Fitting a Minibinder to a WGR Domain

A binder for a beta sheet has a chemical problem to solve: it must cover exposed hydrocarbon while leaving the polar groups nearby in contact with water or a suitable partner. The target here, a WGR domain-containing protein from Sediminispirochaeta, presents strands that mix aliphatic side chains with tyrosines and threonines, bordered by loops bearing glycines and arginines. All structures and binding outcomes below are a computer model's estimates, and none has been measured.

Target sequence: MIVVLYKADRSGRTRYYTLHDRQGNLFSPYSLSILWGNAPGAGREREYVFSTGKEKERMIRTRIRKRLRSGYHHLYSFSRKPEERRFLRQEVINL

Starting binder, 73 residues: DEEEEFEELEEEVSDLSSEAKALLFTFAFMRRQGKDDDFLIEMARDFLEQNGIEVEIEDPEEGLEALIRYFRQ

This is the structural model for those sequences.
């Protein structure tokens, strides 16, 4: 899955905040990578690992809601799993 | 150098919208982080399909070019 959020700041720069799980972890099926940056500058990335899928979903929900409340907009999301698509639609209004 | 790729991308897309830059720089950053080619291709194709464009993409560079073309329309 991937979720891309963005915000144009007052200086005209573009902030991006992306959640994805394509960086697998051999010791846990539940991982999440969050990357963020301010274009054109170099970004940062941090990986999180969970014991359960529910813990992973809670972080995804919390981080998305926090960014949307702070003025970020949903740009794009994708998942091959129908249950993840349904979960993401509930978190990003007006897809 | 890591920063050279981003500088070259900015030179090409500096006049595009914040939406475009957010997607393009996310794509470029993930490519630099070594995400697999199939993931990058799928992301580009799916984004374009969500926006009504069907396109053949065989590698990440084609994906990036197709995304830039879309935003320049």
């Amino acid at each position: 899955m991937i979720v891309v959020l963005y915000k144009a700041d007052r200086s005209g720069r573009t902030r991006y905040y992306t959640l994805h799980d394509r960086q697998g972890n051999l010791f846990s099926p539940y991982s999440l990578s969050i990357l963020w940056g301010n274009a054109p500058g170099a970004g940062r990335e941090r990986e999180y690992v969970f014991s359960t899928g529910k813990e992973k979903e809670r972080m995804i929900r919390t981080r998305i809601r926090k960014r949307l409340r702070s003025g970020y907009h949903h740009l794009y999301s994708f998942s091959r799993k129908p249950e993840e698509r349904r979960f993401l639609r509930q978190e990003v209004i007006n897809l | 150098d890591e920063e050279e790729e981003f500088e070259e991308l900015e030179e090409e897309v500096s006049d595009l919208s914040s939406e475009a830059k957010a997607l393009l720089f996310t794509f470029a950053f993930m490519r630099r982080q070594g995400k697999d080619d199939d993931f990058l291709i799928e992301m580009a194709r799916d984004f374009l399909e969500q926006n009504g464009i069907e396109v053949e993409i065989e590698d990440p560079e084609e994906g990036l070019e197709a995304l830039i073309r879309y935003f320049r329309q």

The binder lays its second helix across the sheet, while its third helix meets the target's Ile2 and the stretch from Tyr76 to Arg80. Its first helix reaches the target loop around Pro40. Each step edits the baseline, meaning the best binder so far, and is compared with it.

Step 1. What does Phe29Glu, in the binder's second helix, do?

Result: The design is predicted to bind more weakly, so the edit is dropped. The phenylalanine rests against the target's Leu35, Gly43, Arg44 and Glu45. Glutamate keeps Leu35 and Gly43 and hydrogen bonds to the Gly43 backbone, but loses the rest. That bond probably cannot repay the loss of a broad ring and the cost of putting a charge beside a leucine.

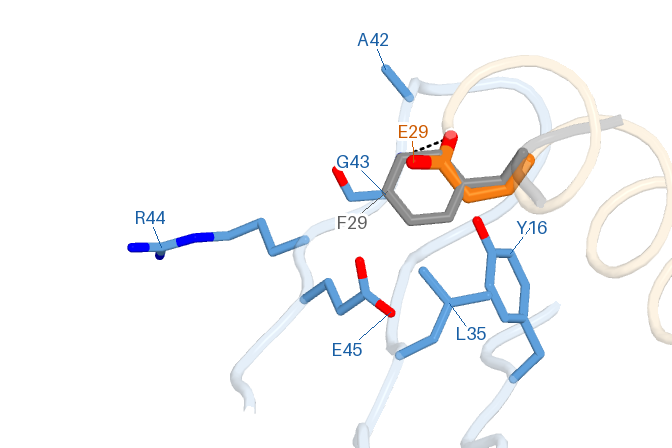
Phe29Glu near the target's Leu35, Gly43, Arg44 and Glu45, with the old side chain in gray, the new one in orange and target residues in blue. In every panel, a dashed line is a polar contact in that particular model; the description keeps to bonds found in a majority of the models.

Step 2. How does the binder fare with Leu23Arg in the second helix and Asp46Gln in the third?

Result: Predicted affinity falls sharply, and neither edit is kept. In the baseline, binder Leu23 touches the target's Leu75, while binder Asp46 hydrogen bonds to the target's Tyr76 and lies against Phe78. The edited binder cannot be placed reliably, so its contacts are unknown. Forcing a charge into a leucine pairing is a plausible cause, but the edits are not tested apart.

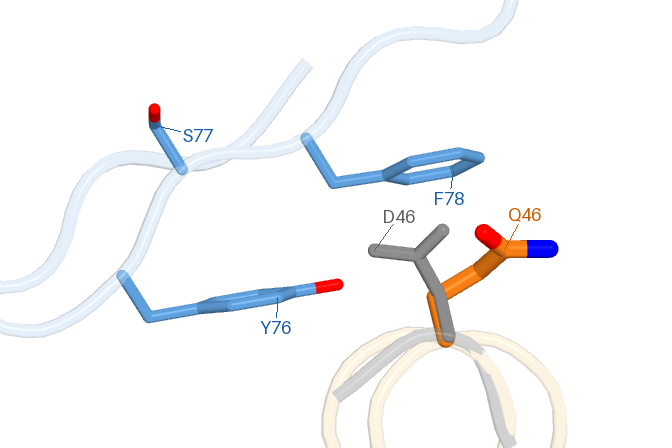
Asp46Gln beside the target's Tyr76, Ser77 and Phe78.

Step 3. What about Asp46Trp alone?

Result: Predicted affinity is about the same, and the baseline stands. Tryptophan still lies against the target's Tyr76 and Phe78, but the hydrogen bond to Tyr76 goes, as does the one from binder Gln50 to the target's Ser77 backbone. Aromatic contact may offset those losses.

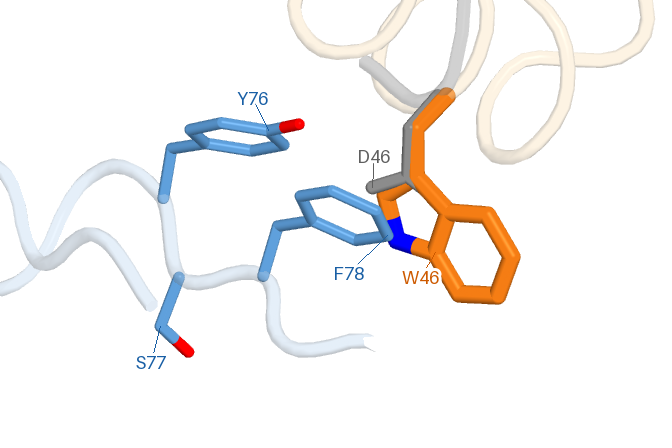
Asp46Trp with the target's Tyr76, Ser77 and Phe78.

Step 4. What follows from Arg32Gln in the second helix together with Phe39Leu in the third?

Result: The pair is predicted to bind about as tightly as the baseline and is set aside. Binder Arg32 only grazes the target's Ala42 and Gly43, and glutamine finds no lasting partner. Leucine at 39 keeps the phenylalanine's contact with the target's Arg22 but no longer reaches Ile2. The lost contacts appear to matter little.

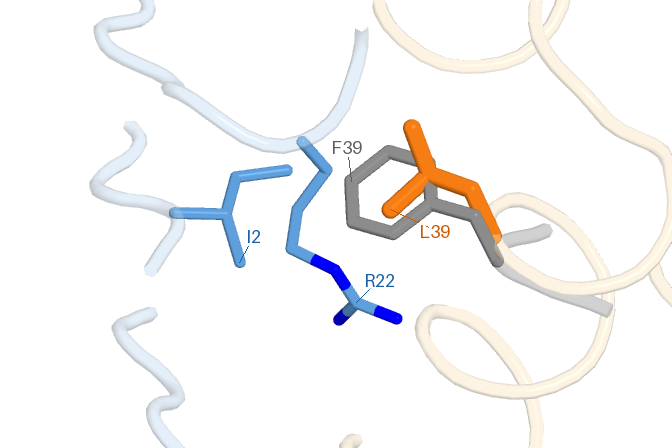
Phe39Leu next to the target's Ile2 and Arg22.

Step 5. How does Lys21Phe, in the second helix, affect predicted binding?

Result: Predicted affinity holds roughly steady, so the lysine stays. The ring keeps the lysine's contact with the target's Thr14 and adds Ala39. Elsewhere, binder Lys35 gains hydrogen bonds to the target's His20 and the Asp21 backbone, while binder Gln33 and Lys35 both lose their polar links to the target's Glu45. The gains and losses may simply cancel.

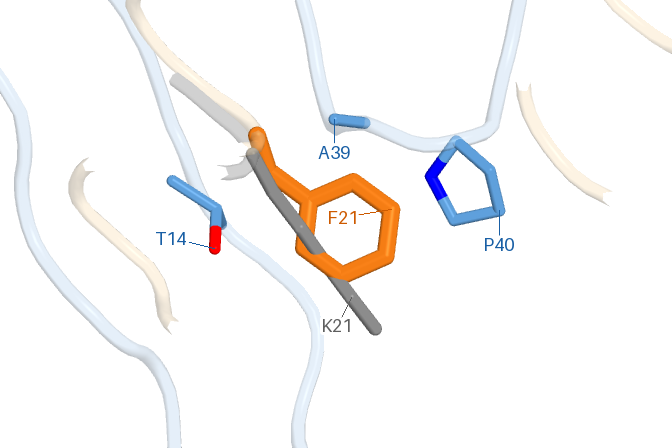
Lys21Phe among the target's Thr14, Ala39 and Pro40.

Step 6. What happens with Ser18Ile and Phe25Leu, both in the second helix?

Result: There is little change in predicted affinity, and the baseline remains. Isoleucine gives up the serine's hydrogen bond to the target's Thr14, but still touches Tyr6 and Thr14 and adds Ala8. Leucine only brushes the target's Tyr16 and Ala39, where phenylalanine covers both along with Pro40. One edit could be compensating for the other, or both could be neutral.

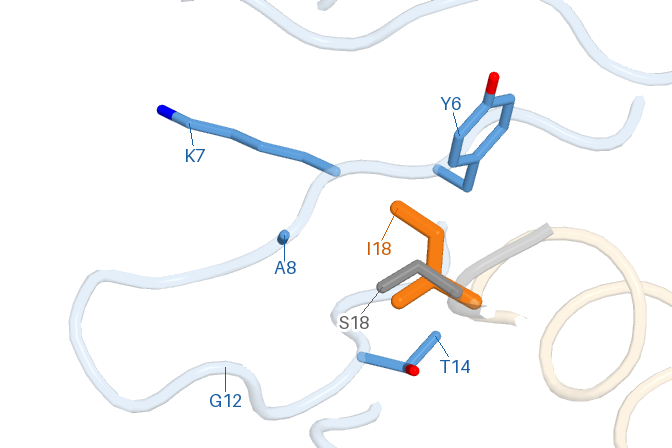
Ser18Ile near the target's Tyr6, Ala8 and Thr14.

Step 7. What do Asp46Val and Phe47Asp, neighbors in the third helix, do together?

Result: This design is predicted to bind much more weakly and is discarded. Both original residues contact the target's Tyr76, and no dependable arrangement of the complex emerges without them. Aspartate at 47 replaces a ring with a charge that is costly to shield from water, and valine is a poor helix former. Either could contribute.

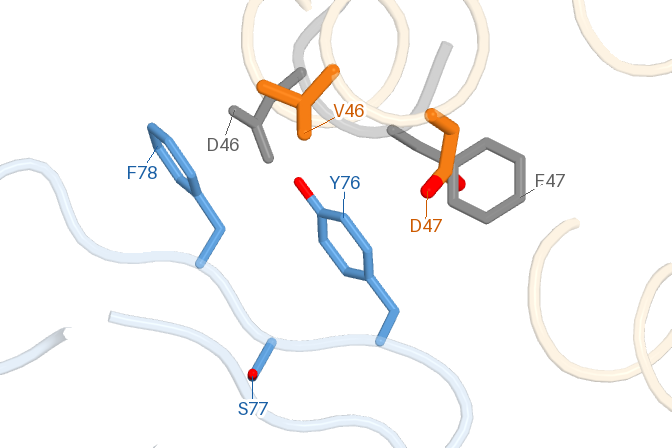
Asp46Val and Phe47Asp beside the target's Tyr76, Ser77 and Phe78.

Step 8. What is the effect of Glu42Asn in the third helix?

Result: Predicted affinity hardly moves, and the glutamate is retained. It forms a salt bridge with the target's Arg80 and leans on Phe78, whereas the shorter, neutral asparagine just skims Tyr76 and Arg80. Salt bridges exposed to water often add little net stability, which may be the case here.

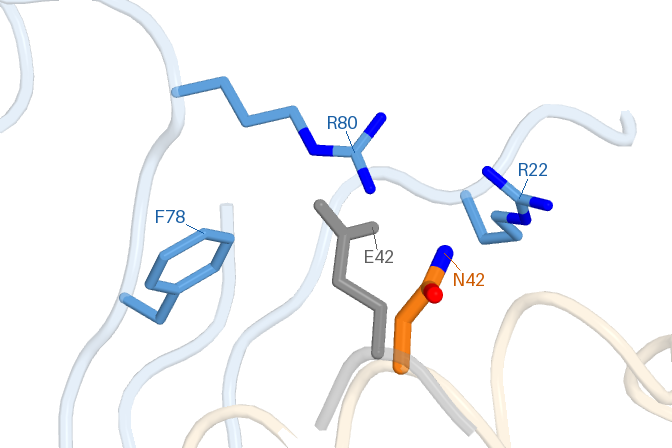
Glu42Asn with the target's Arg22, Phe78 and Arg80.

Step 9. How does the binder respond to Phe6Met in the first helix plus Phe29Asp in the second?

Result: Predicted affinity falls, and both edits are left behind. Either residue at binder position 6 makes only glancing contact around the target's Pro40 and Gly41. Aspartate at 29 hydrogen bonds to the target's Tyr16 and the Gly43 backbone, but loses Arg44 and Glu45. The resemblance to step 1 suggests that an acid is again a poor substitute for this ring, though the methionine may share the blame.

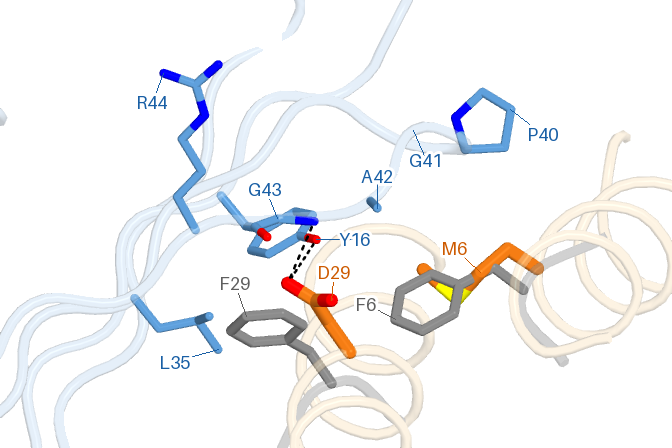
Phe29Asp and Phe6Met near the target's Tyr16, Leu35 and the stretch from Pro40 to Arg44.

Step 10. What does Met43Phe, in the third helix, do?

Result: The design is predicted to bind more tightly and becomes the baseline. Methionine touches the target's Ile2 and bonds to Tyr76 through its backbone. Phenylalanine spans the target's Ile2, Val4 and Tyr76. Binder Leu23 now reaches Tyr76 too, and that tyrosine exchanges its hydrogen bonds with binder residues 43 and 46 for one to the Phe47 backbone. A broad, rigid ring probably fills this hydrophobic patch more completely than a flexible chain.

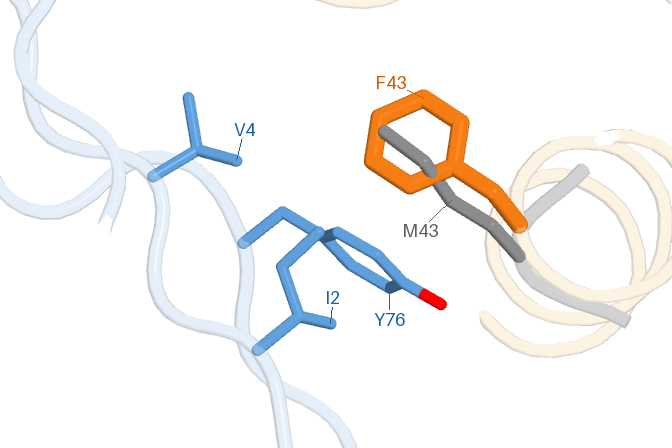
Met43Phe against the target's Ile2, Val4 and Tyr76.

Step 11. With Phe43 in place, what comes of Phe39Arg and Glu42Asp in the third helix?

Result: Predicted affinity is essentially unchanged, so neither is adopted. In this baseline, binder Phe39 lies against the target's His20 and Arg22, but arginine makes only faint contact with His20. Binder Glu42 forms salt bridges with the target's Arg22 and Arg80, and aspartate keeps only the latter. As steps 4 and 8 suggest, this edge seems forgiving.

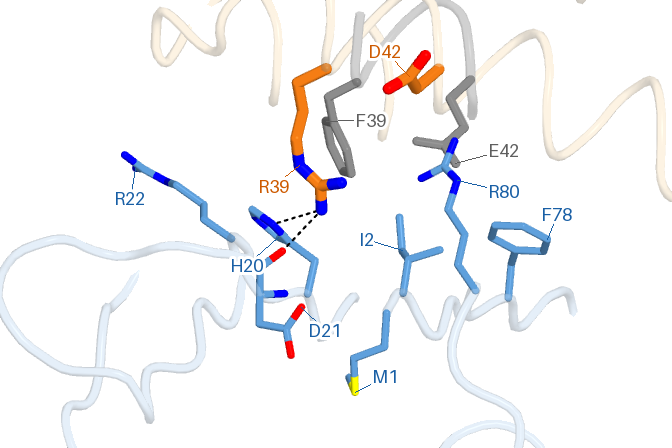
Phe39Arg and Glu42Asp near the target's His20, Arg22, Phe78 and Arg80.

Step 12. How do Lys21Tyr and Phe25His, a turn apart in the second helix, fare?

Result: The binder is predicted to bind far more weakly, and the pair is rejected. In the baseline, binder Lys21 touches the target's Thr14, and binder Phe25 covers Tyr16, Ala39 and Pro40. The variant has no trustworthy docked structure. Since phenylalanine at 21 and leucine at 25 are tolerated in earlier steps, a polar histidine on this nonpolar surface is one suspect, but the tyrosine or the combination could be responsible.

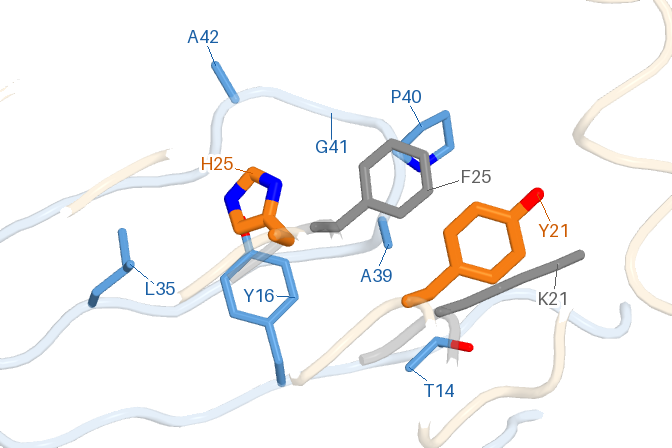
Phe25His and Lys21Tyr near the target's Thr14, Tyr16, Ala39 and Pro40.

Step 13. What about Glu12Lys in the first helix with Asp46Asn in the third?

Result: Predicted affinity rises, and both edits join Phe43 in the baseline. Binder position 12 has no persistent target contact before or after, and asparagine at 46 touches the target's Phe78 just as aspartate does. The binder's Phe43 backbone regains a hydrogen bond to the target's Tyr76, but the contacts otherwise explain little. Removing a charge beside aromatic rings might help, as might making the very acidic first helix less negative. Neither edit can be credited alone.

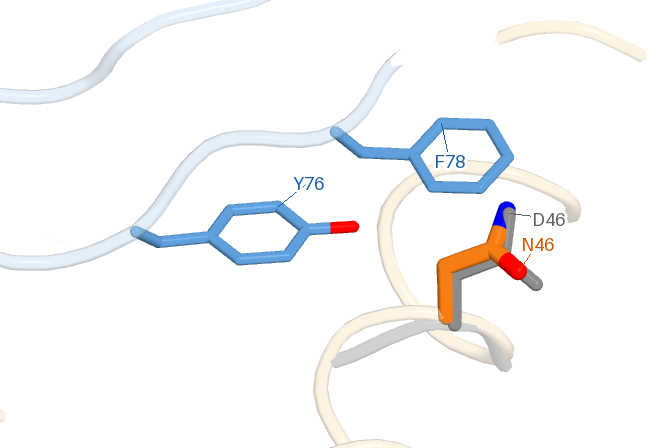
Asp46Asn beside the target's Tyr76 and Phe78.

Step 14. What does Phe25Tyr do in the second helix?

Result: The design is predicted to bind about as well as before, and phenylalanine stays. Tyrosine covers the same target residues, Tyr16, Ala39 and Pro40, and binder Thr26 picks up a hydrogen bond to the target's Thr18. The shared benzene ring apparently does the same job with or without a hydroxyl.

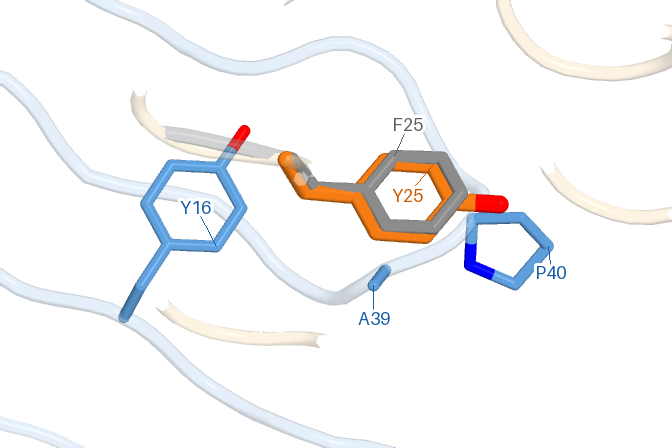
Phe25Tyr with the target's Tyr16, Ala39 and Pro40.

Step 15. What follows from Phe6Leu in the first helix and Ala22Tyr in the second?

Result: Predicted affinity falls steeply, so the baseline is unchanged. Leucine loses the contact that binder Phe6 now makes with the target's Gly41 and Ala42. Alanine at 22 touches only the target's Tyr6, while tyrosine also reaches Val4 and Tyr16 and hydrogen bonds to Thr18 and the Tyr17 backbone. However, the binder shifts, pulling its Ser18 off the target's Tyr6 and Thr14 and its Glu10 off Pro40. The large ring probably pries the helix out of position, although the leucine's share is unknown.

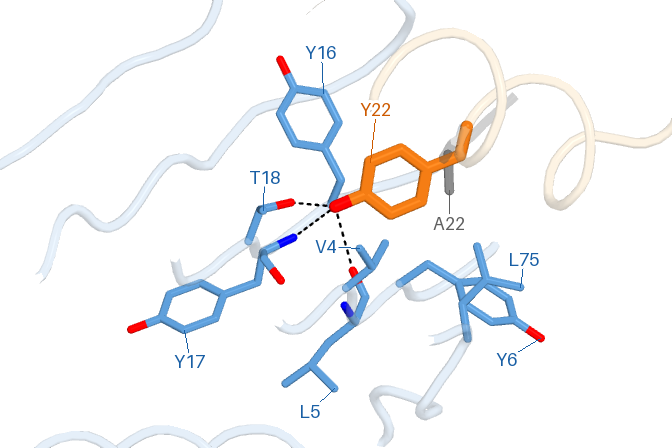
Ala22Tyr among the target's Val4, Tyr6, Tyr16, Tyr17 and Thr18.

Step 16. How does Glu19Leu, in the second helix, change things?

Result: Predicted affinity stays level, and the edit is not carried forward. Both side chains lie against the target's Tyr6 and Leu75. The glutamate's hydrocarbon stem may already supply the contact that leucine offers.

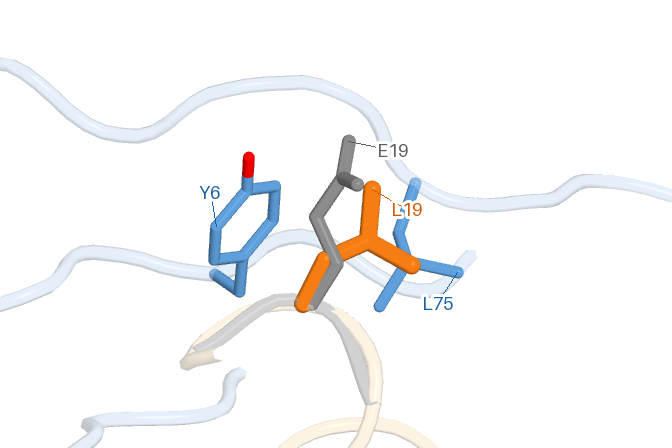
Glu19Leu next to the target's Tyr6 and Leu75.

Step 17. What do Glu42Phe and Gln50Trp do together in the third helix?

Result: The pair is predicted to bind more weakly and is dropped. Phenylalanine at 42 touches the target's Ile2 and Phe78 but forfeits the salt bridges to Arg22 and Arg80. Tryptophan at 50 stays against the target's Tyr76 but loses the glutamine's hydrogen bond to the Ser77 backbone. Similar polar losses are tolerated separately in steps 3 and 8, so the cause may be their combination or the added bulk.

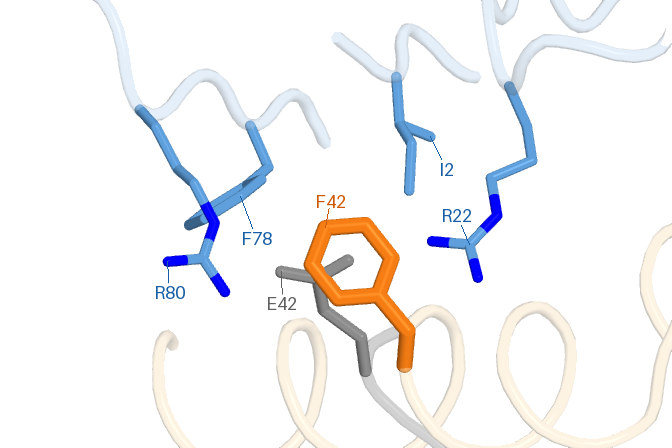
Glu42Phe near the target's Ile2, Arg22, Phe78 and Arg80.

The best design overall is the baseline from step 13, carrying Glu12Lys, Met43Phe and Asp46Asn. It is predicted to bind much more tightly than the starting binder, and its interface is modelled with confidence.

Final sequence: DEEEEFEELEEKVSDLSSEAKALLFTFAFMRRQGKDDDFLIEFARNFLEQNGIEVEIEDPEEGLEALIRYFRQ

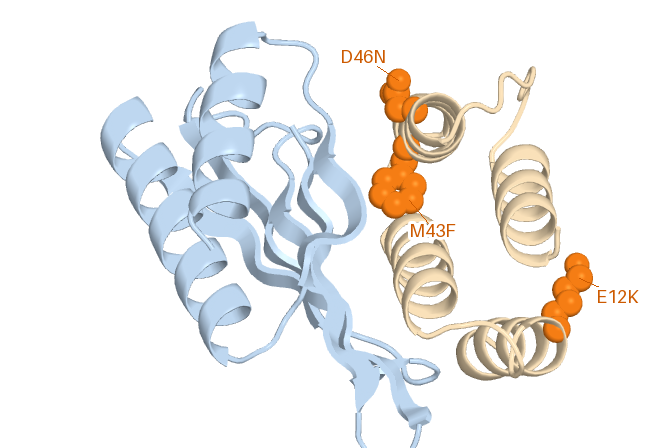
The final complex, with the target in pale blue, the binder in pale orange and the side chains that differ from the start as orange spheres.

What does this target want from a binder? The predictions favor well-fitted hydrophobic rings on its sheet. The clearest cases are binder Phe43, over the target's Ile2, Val4 and Tyr76, and binder Phe29, over the target's Leu35 and Gly43, where acids fare worse despite new hydrogen bonds. Binder position 25 accepts phenylalanine or tyrosine. Evidence from paired edits, which is less certain, favors a small residue at binder position 22, nonpolar ones at 23 and 47, and Asn46 together with Lys12.

At the rim, the predictions tolerate varied side chains at binder positions 18, 19, 32 and 39, and support leaving 42 and 50 polar. The predictions argue against putting charges on the hydrophobic patches, adding bulk where the second helix sits close to the sheet, or assuming that extra contacts will raise predicted affinity.